# Fitting an antibody to a helical Pseudomonas protein

A lone tyrosine stands out on one helical face of the DUF3077 domain-containing protein from Pseudomonas, the only aromatic side chain in a site of acidic, polar and aliphatic residues. Here a script mutated an antibody Fv against that face, and each step was compared with the parent sequence, meaning the best design so far. All the structures and outcomes below were predicted by a model, and none was measured in an experiment.

Target sequence: MIKPSPNPPAPESEENTGTPHRPCPIFTIRPDVDSETLLVHAYETLASANVMATELSSILTGPTCNLTLGIQQMIVLAQLSVNRVLDQLDSPQ

Starting antibody: VH: QVQLVQSGAEVKKPGASVKVSCKASGYTFTSYLIHWVRQAPGQGLEWVGWINAGPGNTFYAQKFRGRVTMTRDTSISTAYMELSRLRSDDTAVYYCARSPSPFAPTYFLYWGRGTLVTVSS VL: QAVLTQPPSVSGAPGQRVTISCTGSSSDIGGIYLVHWYQQLPGTAPKLLIYGNRLRASGVPDRFSGSKSGTSASLAITGLQAEDEADYYCQSYDPFTQTYVFGGGTQLTVL

Predicted structure:
């Protein structure tokens, strides 16, 4: 729960400004979560999907198994992309 | 509160089988994988495989396929690892381990204390 | 199977900084992926130190830090203390093979 600098804690309370314009509410990003932490979480979520695909492919046969293996390959490609971005964030300036 | 309690040390002869248990408490047993990791004396850690405690599906490292069988009993929240056709180089401490959550499965937060299996003639 | 290579041993004096490397061997299919680090005191189970390259596990002092670049990762320990004398392992998950891989381990001696 302790956050790095400027160390803060929980996000500030949302302020109602009364403006006529407001952003699209499709996605909400917590302001205290940095990009690296989000990407590690995304990688881990994809790893969980990878495990589920492994489980499913062990009981399926024929075309359904092939579809599952194809989905798993897409999950792996997404994991590679996330890892590449994480490597770019860790690269020396 | 998460605890993984393992069975006691075993001494076996080459060619025999051994079955190690790992009793889980403090969480929903059927929602997680249980991993098995071994460590030969003076050597490093080696992943053996996992069992999904819910459906009972397994996945083994290639080195152990054909010799390892992982099972579980959901009524007593216990996972098992059985290794057959034992050789002297199977002498190791065998750990069970669990990830921090089902959504973070690539690393291990909770570990049993290990079970020493000794294979000697 | 991917292989993670660590130096067999490192040493340092109290108060100093040491680093432990973890290098992936499979450059043709990619390097190591997310890297995690464990401390193992003699006669005990491994204890998680670092996960996701550089995120610190709960209760781990900030003098332990992780970094990663390409196929190489590093654990740094600053302000070295006698209690840090232990074996240290890196670990990764290979999404291509769906397997878990440990490095060979590094024995840290505090002089």
């Amino acid at each position: 729960m302790i956050k790095p600098s400027p160390n803060p804690p929980a996000p500030e309370s949302e302020e109602n400004t009364g403006t006529p314009h407001r952003p699209c509410p499709i996605f909400t990003i917590r302001p205290d979560v940095d990009s690296e932490t989000l990407l590690v979480h995304a990688y881990e979520t994809l790893a969980s999907a990878n495990v589920m695909a492994t489980e499913l492919s062990s009981i399926l046969t024929g075309p359904t198994c092939n579809l599952t293996l194809g989905i798993q390959q897409m999950i792996v490609l997404a994991q590679l992309s996330v890892n590449r971005v994480l490597d770019q964030l860790d690269s020396p300036q | 509160q998460v605890q993984l309690v393992q069975s006691g040390a075993e001494v076996k002869k080459p060619g025999a089988s051994v079955k190690v248990s790992c009793k889980a408490s403090g969480y929903t047993f059927t929602s997680y994988l249980i991993h098995w990791v071994r460590q030969a004396p003076g050597q490093g850690l080696e992943w053996v495989g996992w069992i999904n405690a819910g459906p009972g599906n397994t996945f083994y490292a290639q080195k152990f396929r054909g010799r390892v069988t992982m099972t579980r009993d959901t009524s007593i929240s216990t996972a098992y690892m059985e290794l057959s056709r034992l050789r002297s180089d199977d002498t190791a401490v065998y750990y069970c381990a669990r990830s921090p959550s089902p959504f973070a499965p690539t690393y291990f937060l909770y570990w049993g204390r290990g079970t020493l299996v000794t294979v000697s003639s | 199977q991917a292989v993670l290579t660590q130096p067999p041993s490192v040493s340092g004096a109290p108060g100093q900084r040491v680093t432990i490397s973890c290098t992936g061997s499979s450059s043709d299919i990619g390097g190591i992926y997310l890297v995690h680090w464990y401390q193992q005191l003699p006669g005990t189970a491994p204890k998680l130190l670092i996960y996701g390259n550089r995120l610190r596990a709960s209760g781990v002092p900030d003098r332990f830090s992780g970094s990663k670049s390409g196929t190489s990762a590093s654990l740094a320990i600053t302000g070295l203390q006698a209690e840090d004398e232990a074996d240290y392992y890196c670990q990764s998950y290979d999404p291509f093979t769906q397997t878990y891989v440990f490095g060979g381990g590094t024995q840290l001696t505090v002089l």

Antibody residues are marked heavy or light and numbered sequentially along each chain.

## The heavy-chain loops and the central helix

Step 1 made heavy F59V, and the modelled interface held steady. In CDR-H2, Phe59 had rested against target Thr54, whereas the smaller valine found no lasting partner. Heavy Trp50 also lost its contacts, but new ones, including light Tyr93 against target Tyr43, may have compensated. The mutation was not kept.

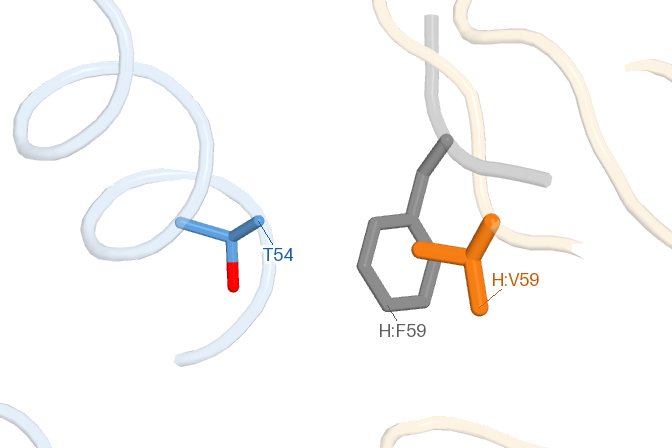
Heavy F59V beside target Thr54, with the old side chain in gray, the new one in orange and the target in blue. These views use one predicted model apiece and draw its polar contacts as dashes; the text follows the consensus of the predictions, so the two can differ.

Step 2 combined heavy T106S/light Q98N, leaving the modelled interface much as it was. In CDR-H3, serine preserved threonine's backbone and side-chain hydrogen bonds to target Glu44 but, lacking the methyl group, lost the packing. In CDR-L3, Asn98 formed hydrogen bonds to target Asn50 and Thr54, which glutamine had only brushed. Loss and gain may have cancelled, and the parent sequence stayed.

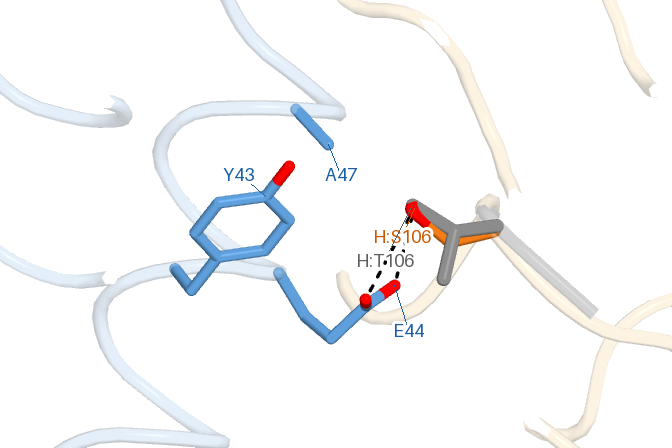
Heavy T106S with target Tyr43, Glu44 and Ala47.

Heavy F103S, in step 3, made no real difference to the modelled interface. Both side chains merely grazed target Glu44, Thr45 and Ser48, so this CDR-H3 ring probably contributed little. Phenylalanine remained in place.

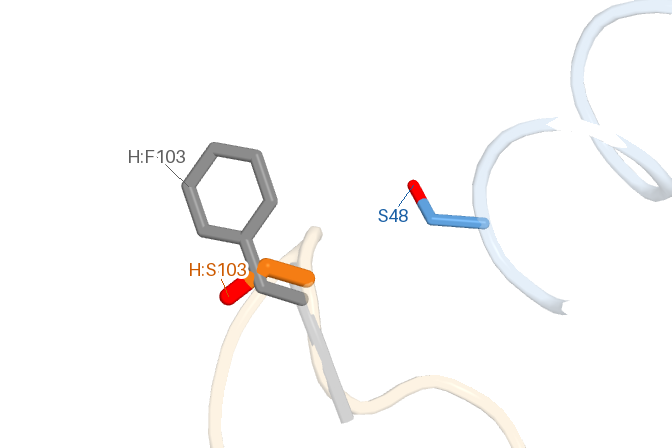
Heavy F103S near target Ser48.

## Around target Tyr43

With light Y33E in step 4, the modelled interface improved. The CDR-L1 tyrosine had lain against target Leu80 and Asn83. Glutamate kept the Asn83 contact and engaged target Tyr43 through both packing and a hydrogen bond. An acid may look odd against an acidic site, but a carboxylate is a good acceptor for a tyrosine hydroxyl, and reaching that residue plausibly explained the gain. This variant became the parent sequence.

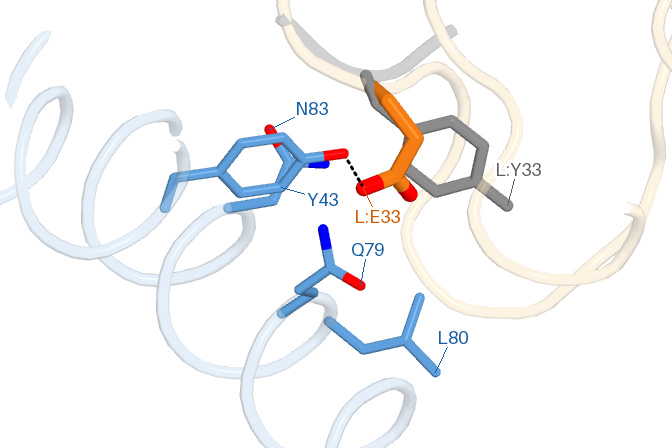
Light Y33E among target Tyr43, Gln79, Leu80 and Asn83.

Step 5 paired heavy T106K/light L34W, and the modelled interface deteriorated sharply. Heavy Thr106 had hydrogen-bonded to target Glu44, while light Leu34 had covered target Val40 and Tyr43. The variant could not be placed reliably, so its contacts were unknown. The larger side chains may have crowded the helix, though neither could be blamed alone. Both were dropped.

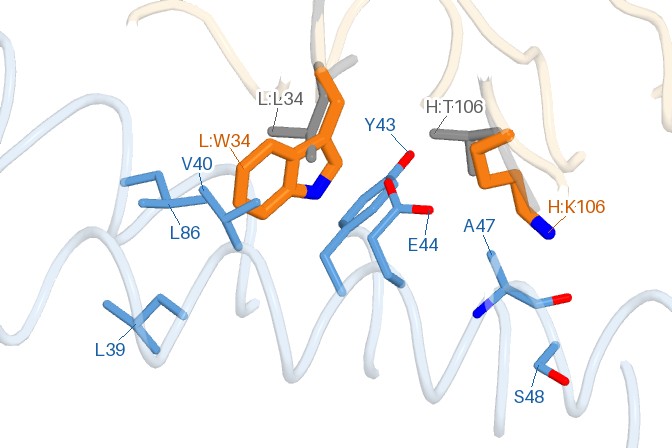
Heavy T106K/light L34W laid onto the earlier design's pose, near target Val40, Tyr43 and Glu44.

After light P95F in step 6, the modelled interface was essentially unchanged. Proline had touched target Val76 and made a backbone hydrogen bond to target Asn50. Phenylalanine retained both and spread across target Tyr43, Leu46, Ala47, Ile75 and Gln79. However, light Glu33 lost its packing on target Tyr43 and Asn83, perhaps offsetting the broader contact. The parent sequence kept proline.

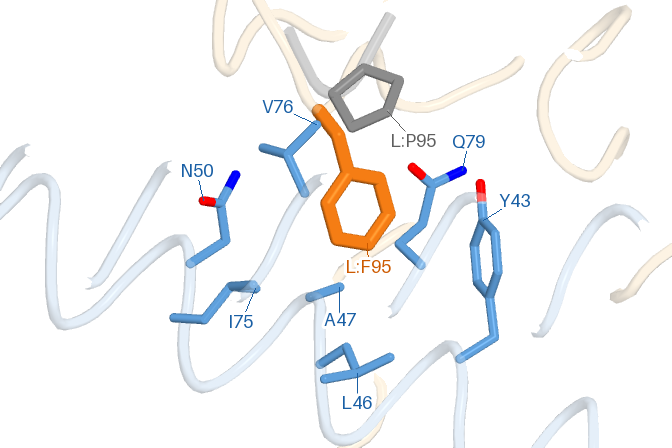
Light P95F surrounded by target Tyr43, Leu46, Ala47, Asn50, Ile75, Val76 and Gln79.

## The acidic ends of the site

Step 7 introduced heavy W50A, and the modelled interface stayed level. Alanine gave up tryptophan's packing against target Val51 and Glu55. Meanwhile heavy Pro55 settled against target Glu55 and light Gln98 bonded to target Asn50, which may have made up for the missing ring. The mutation was not carried forward.

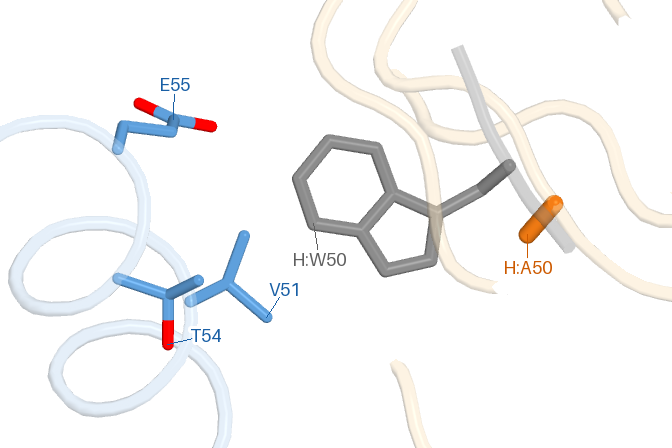
Heavy W50A facing target Val51, Thr54 and Glu55.

Light R54K, in step 8, neither improved nor worsened the modelled interface. The CDR-L2 arginine had formed salt bridges with target Asp34 and Glu36, and lysine paired with target Glu36 and Asp90. Either positive side chain apparently suited this acidic cluster, and arginine stayed.

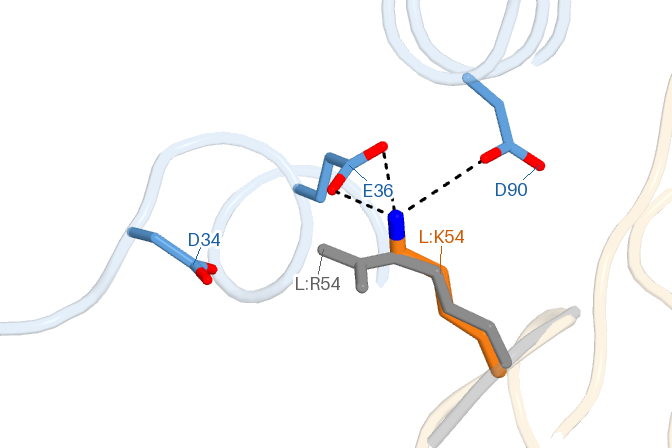
Light R54K with target Asp34, Glu36 and Asp90.

Next door, step 9 made light L55R, with little effect on the modelled interface. Arginine preserved leucine's contact with target Val40 and added a salt bridge to target Glu36 and a hydrogen bond to target Thr37. Light Arg54, though, lost its bridge to target Asp34. Polar contacts must compete with water, which may also have limited the benefit. The parent sequence was retained.

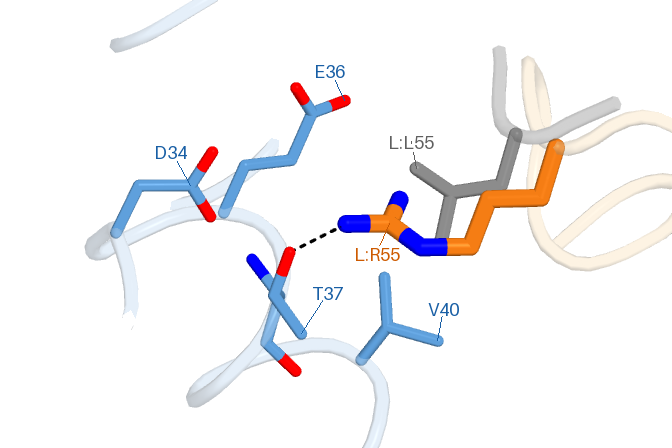
Light L55R beside target Asp34, Glu36, Thr37 and Val40.

## Along the helix from target Tyr43 to Glu55

Step 10 brought in light Y100W, and the modelled interface improved. The CDR-L3 tyrosine had scarcely reached target Val51, but the larger indole packed against it, and light Gln98 gained a hydrogen bond to target Asn50. Better cover for the hydrophobic valine was a likely reason. Trp100 joined Glu33 in the light chain of the parent sequence.

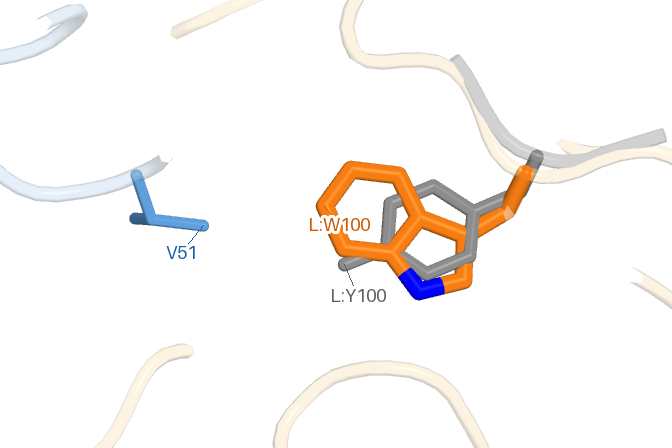
Light Y100W next to target Val51.

Under heavy N52R/T106F, in step 11, the modelled interface deteriorated severely. Heavy Asn52 had hydrogen-bonded to target Glu55, and heavy Thr106 to target Glu44. No trustworthy pose emerged to show what replaced those bonds. As in step 5, a bulky residue had displaced the small hydroxyl-bearing one at heavy position 106, but a second mutation each time left the cause uncertain. The pair was discarded.

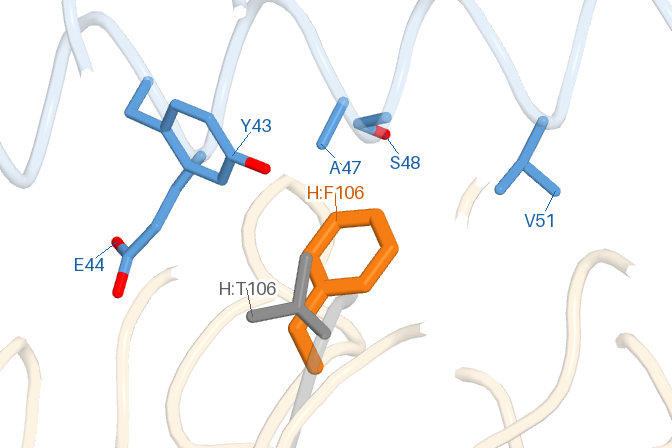
Heavy T106F with target Tyr43, Glu44, Ala47, Ser48 and Val51.

Step 12 tried light E33L, and the modelled interface deteriorated. Leucine could not reproduce glutamate's hydrogen bond to target Tyr43 and hardly met that residue at all. Light Tyr93 and Gln98 also lost their hydrogen bonds to target Asn50. Glutamate was kept.

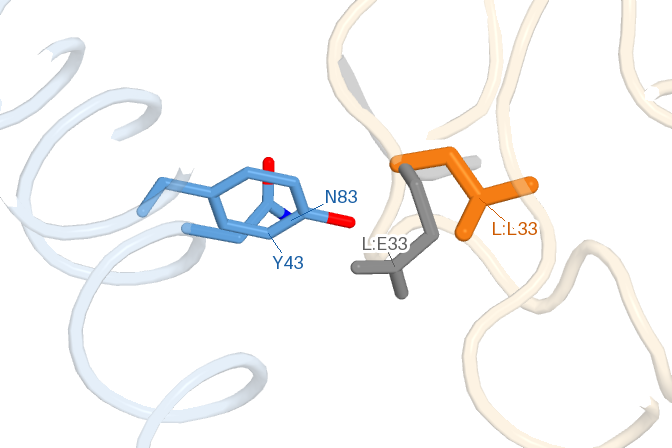
Light E33L near target Tyr43 and Asn83, with the old binder laid onto the new pose.

Step 13 tried light E33M, and the modelled interface held its ground. Methionine also lacked the hydrogen bond, yet it packed against target Tyr43, Leu80 and Asn83. This suggested that reach mattered more than charge: flexible, unbranched glutamate and methionine both engaged Tyr43, while leucine and the original tyrosine did not. The parent sequence still carried glutamate.

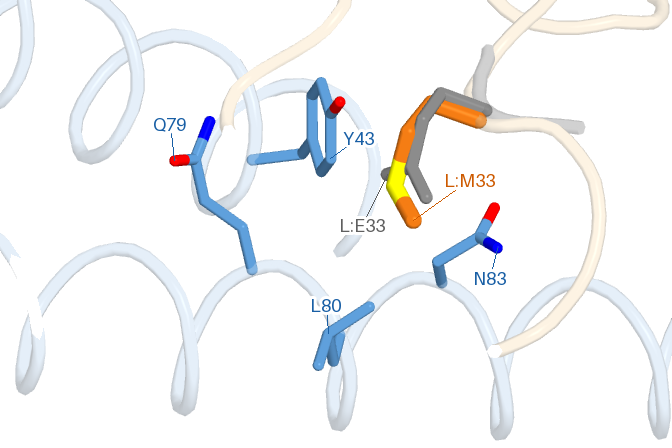
Light E33M among target Tyr43, Gln79, Leu80 and Asn83.

Heavy P55T/light Y93F, in step 14, improved the modelled interface. Heavy Thr55 hydrogen-bonded to target Glu55, which proline had only skimmed, and heavy Asn57 gained a bond to it too. Light Phe93 lost tyrosine's hydrogen bond to target Asn50 but kept the contact with target Ala47 and added Val51. Nearby, light Gln98 gained a bond to target Thr54. A donor facing an acid and a nonpolar ring facing nonpolar residues both made chemical sense, although their contributions could not be separated. Both entered the parent sequence.

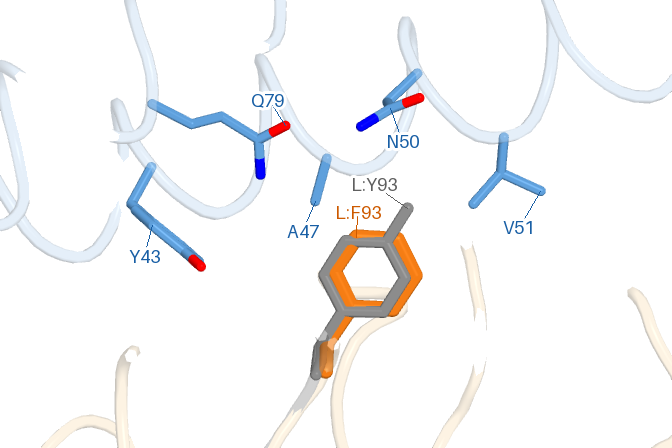
Light Y93F with target Tyr43, Ala47, Asn50, Val51 and Gln79.

Step 15 combined light L34D/F96I, and the modelled interface deteriorated greatly. Light Asp34 still touched target Tyr43, but it lost leucine's contact with target Val40 and put a negative charge close to target Glu44. Light Ile96 only grazed target Val76, where phenylalanine had covered both Val76 and Leu80. Charge repulsion, lost hydrophobic packing or both could have been responsible. Neither mutation was kept.

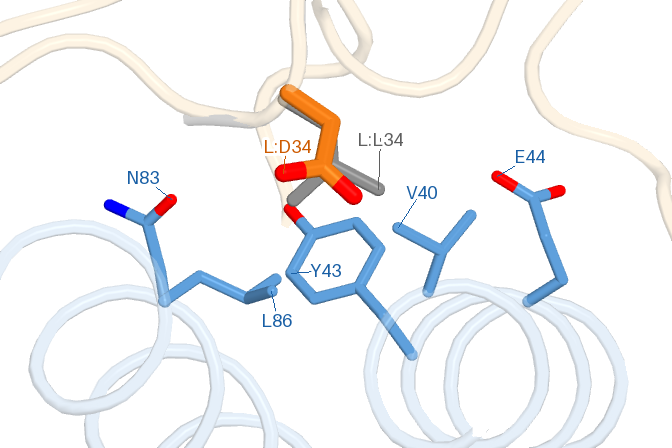
Light L34D beside target Val40, Tyr43, Glu44, Asn83 and Leu86.

## The whole interface

The best design overall came from step 14 and carried heavy P55T with light Y33E/Y93F/Y100W. Its modelled interface was greatly improved over the start and was predicted with confidence.

Final antibody: VH: QVQLVQSGAEVKKPGASVKVSCKASGYTFTSYLIHWVRQAPGQGLEWVGWINAGTGNTFYAQKFRGRVTMTRDTSISTAYMELSRLRSDDTAVYYCARSPSPFAPTYFLYWGRGTLVTVSS VL: QAVLTQPPSVSGAPGQRVTISCTGSSSDIGGIELVHWYQQLPGTAPKLLIYGNRLRASGVPDRFSGSKSGTSASLAITGLQAEDEADYYCQSFDPFTQTWVFGGGTQLTVL

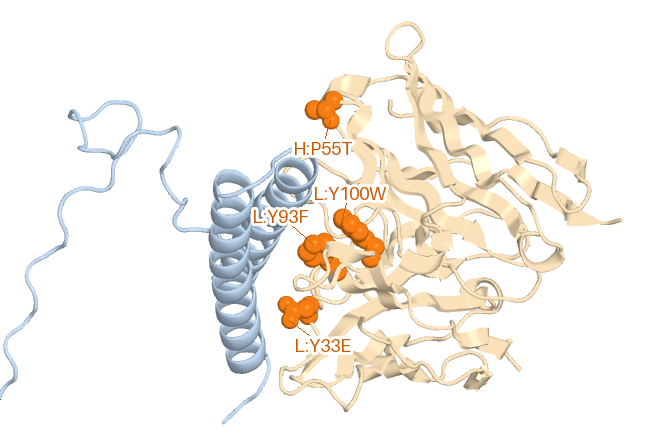
The final complex, with the target in pale blue, the binder in pale orange and side chains that differ from the start as orange spheres.

The predictions favored small polar partners for two target glutamates: threonine or serine at heavy 106 for Glu44, and heavy Asn52, Thr55 and Asn57 for Glu55. Target Tyr43 was best served by a flexible side chain that could reach it, glutamate or methionine at light 33. Positive residues met the outer acids, with arginine or lysine at light 54 facing target Glu36, and light Lys68, never varied, facing target Asp87.

The favored designs also covered the hydrophobic patches, placing light Phe93 and Trp100 on target Val51, light Leu34 on target Val40 and Tyr43, and light Phe96 on target Val76 and Leu80. Heavy 50, 59 and 103 each tolerated a smaller residue, while larger ones at light 55 and 95 brought no predicted gain.

The predictions argued against leucine at light 33. With less certainty, because the mutations came in pairs, they also argued against bulk at heavy 106, arginine at heavy 52, an acid or tryptophan at light 34, and loss of the ring at light 96.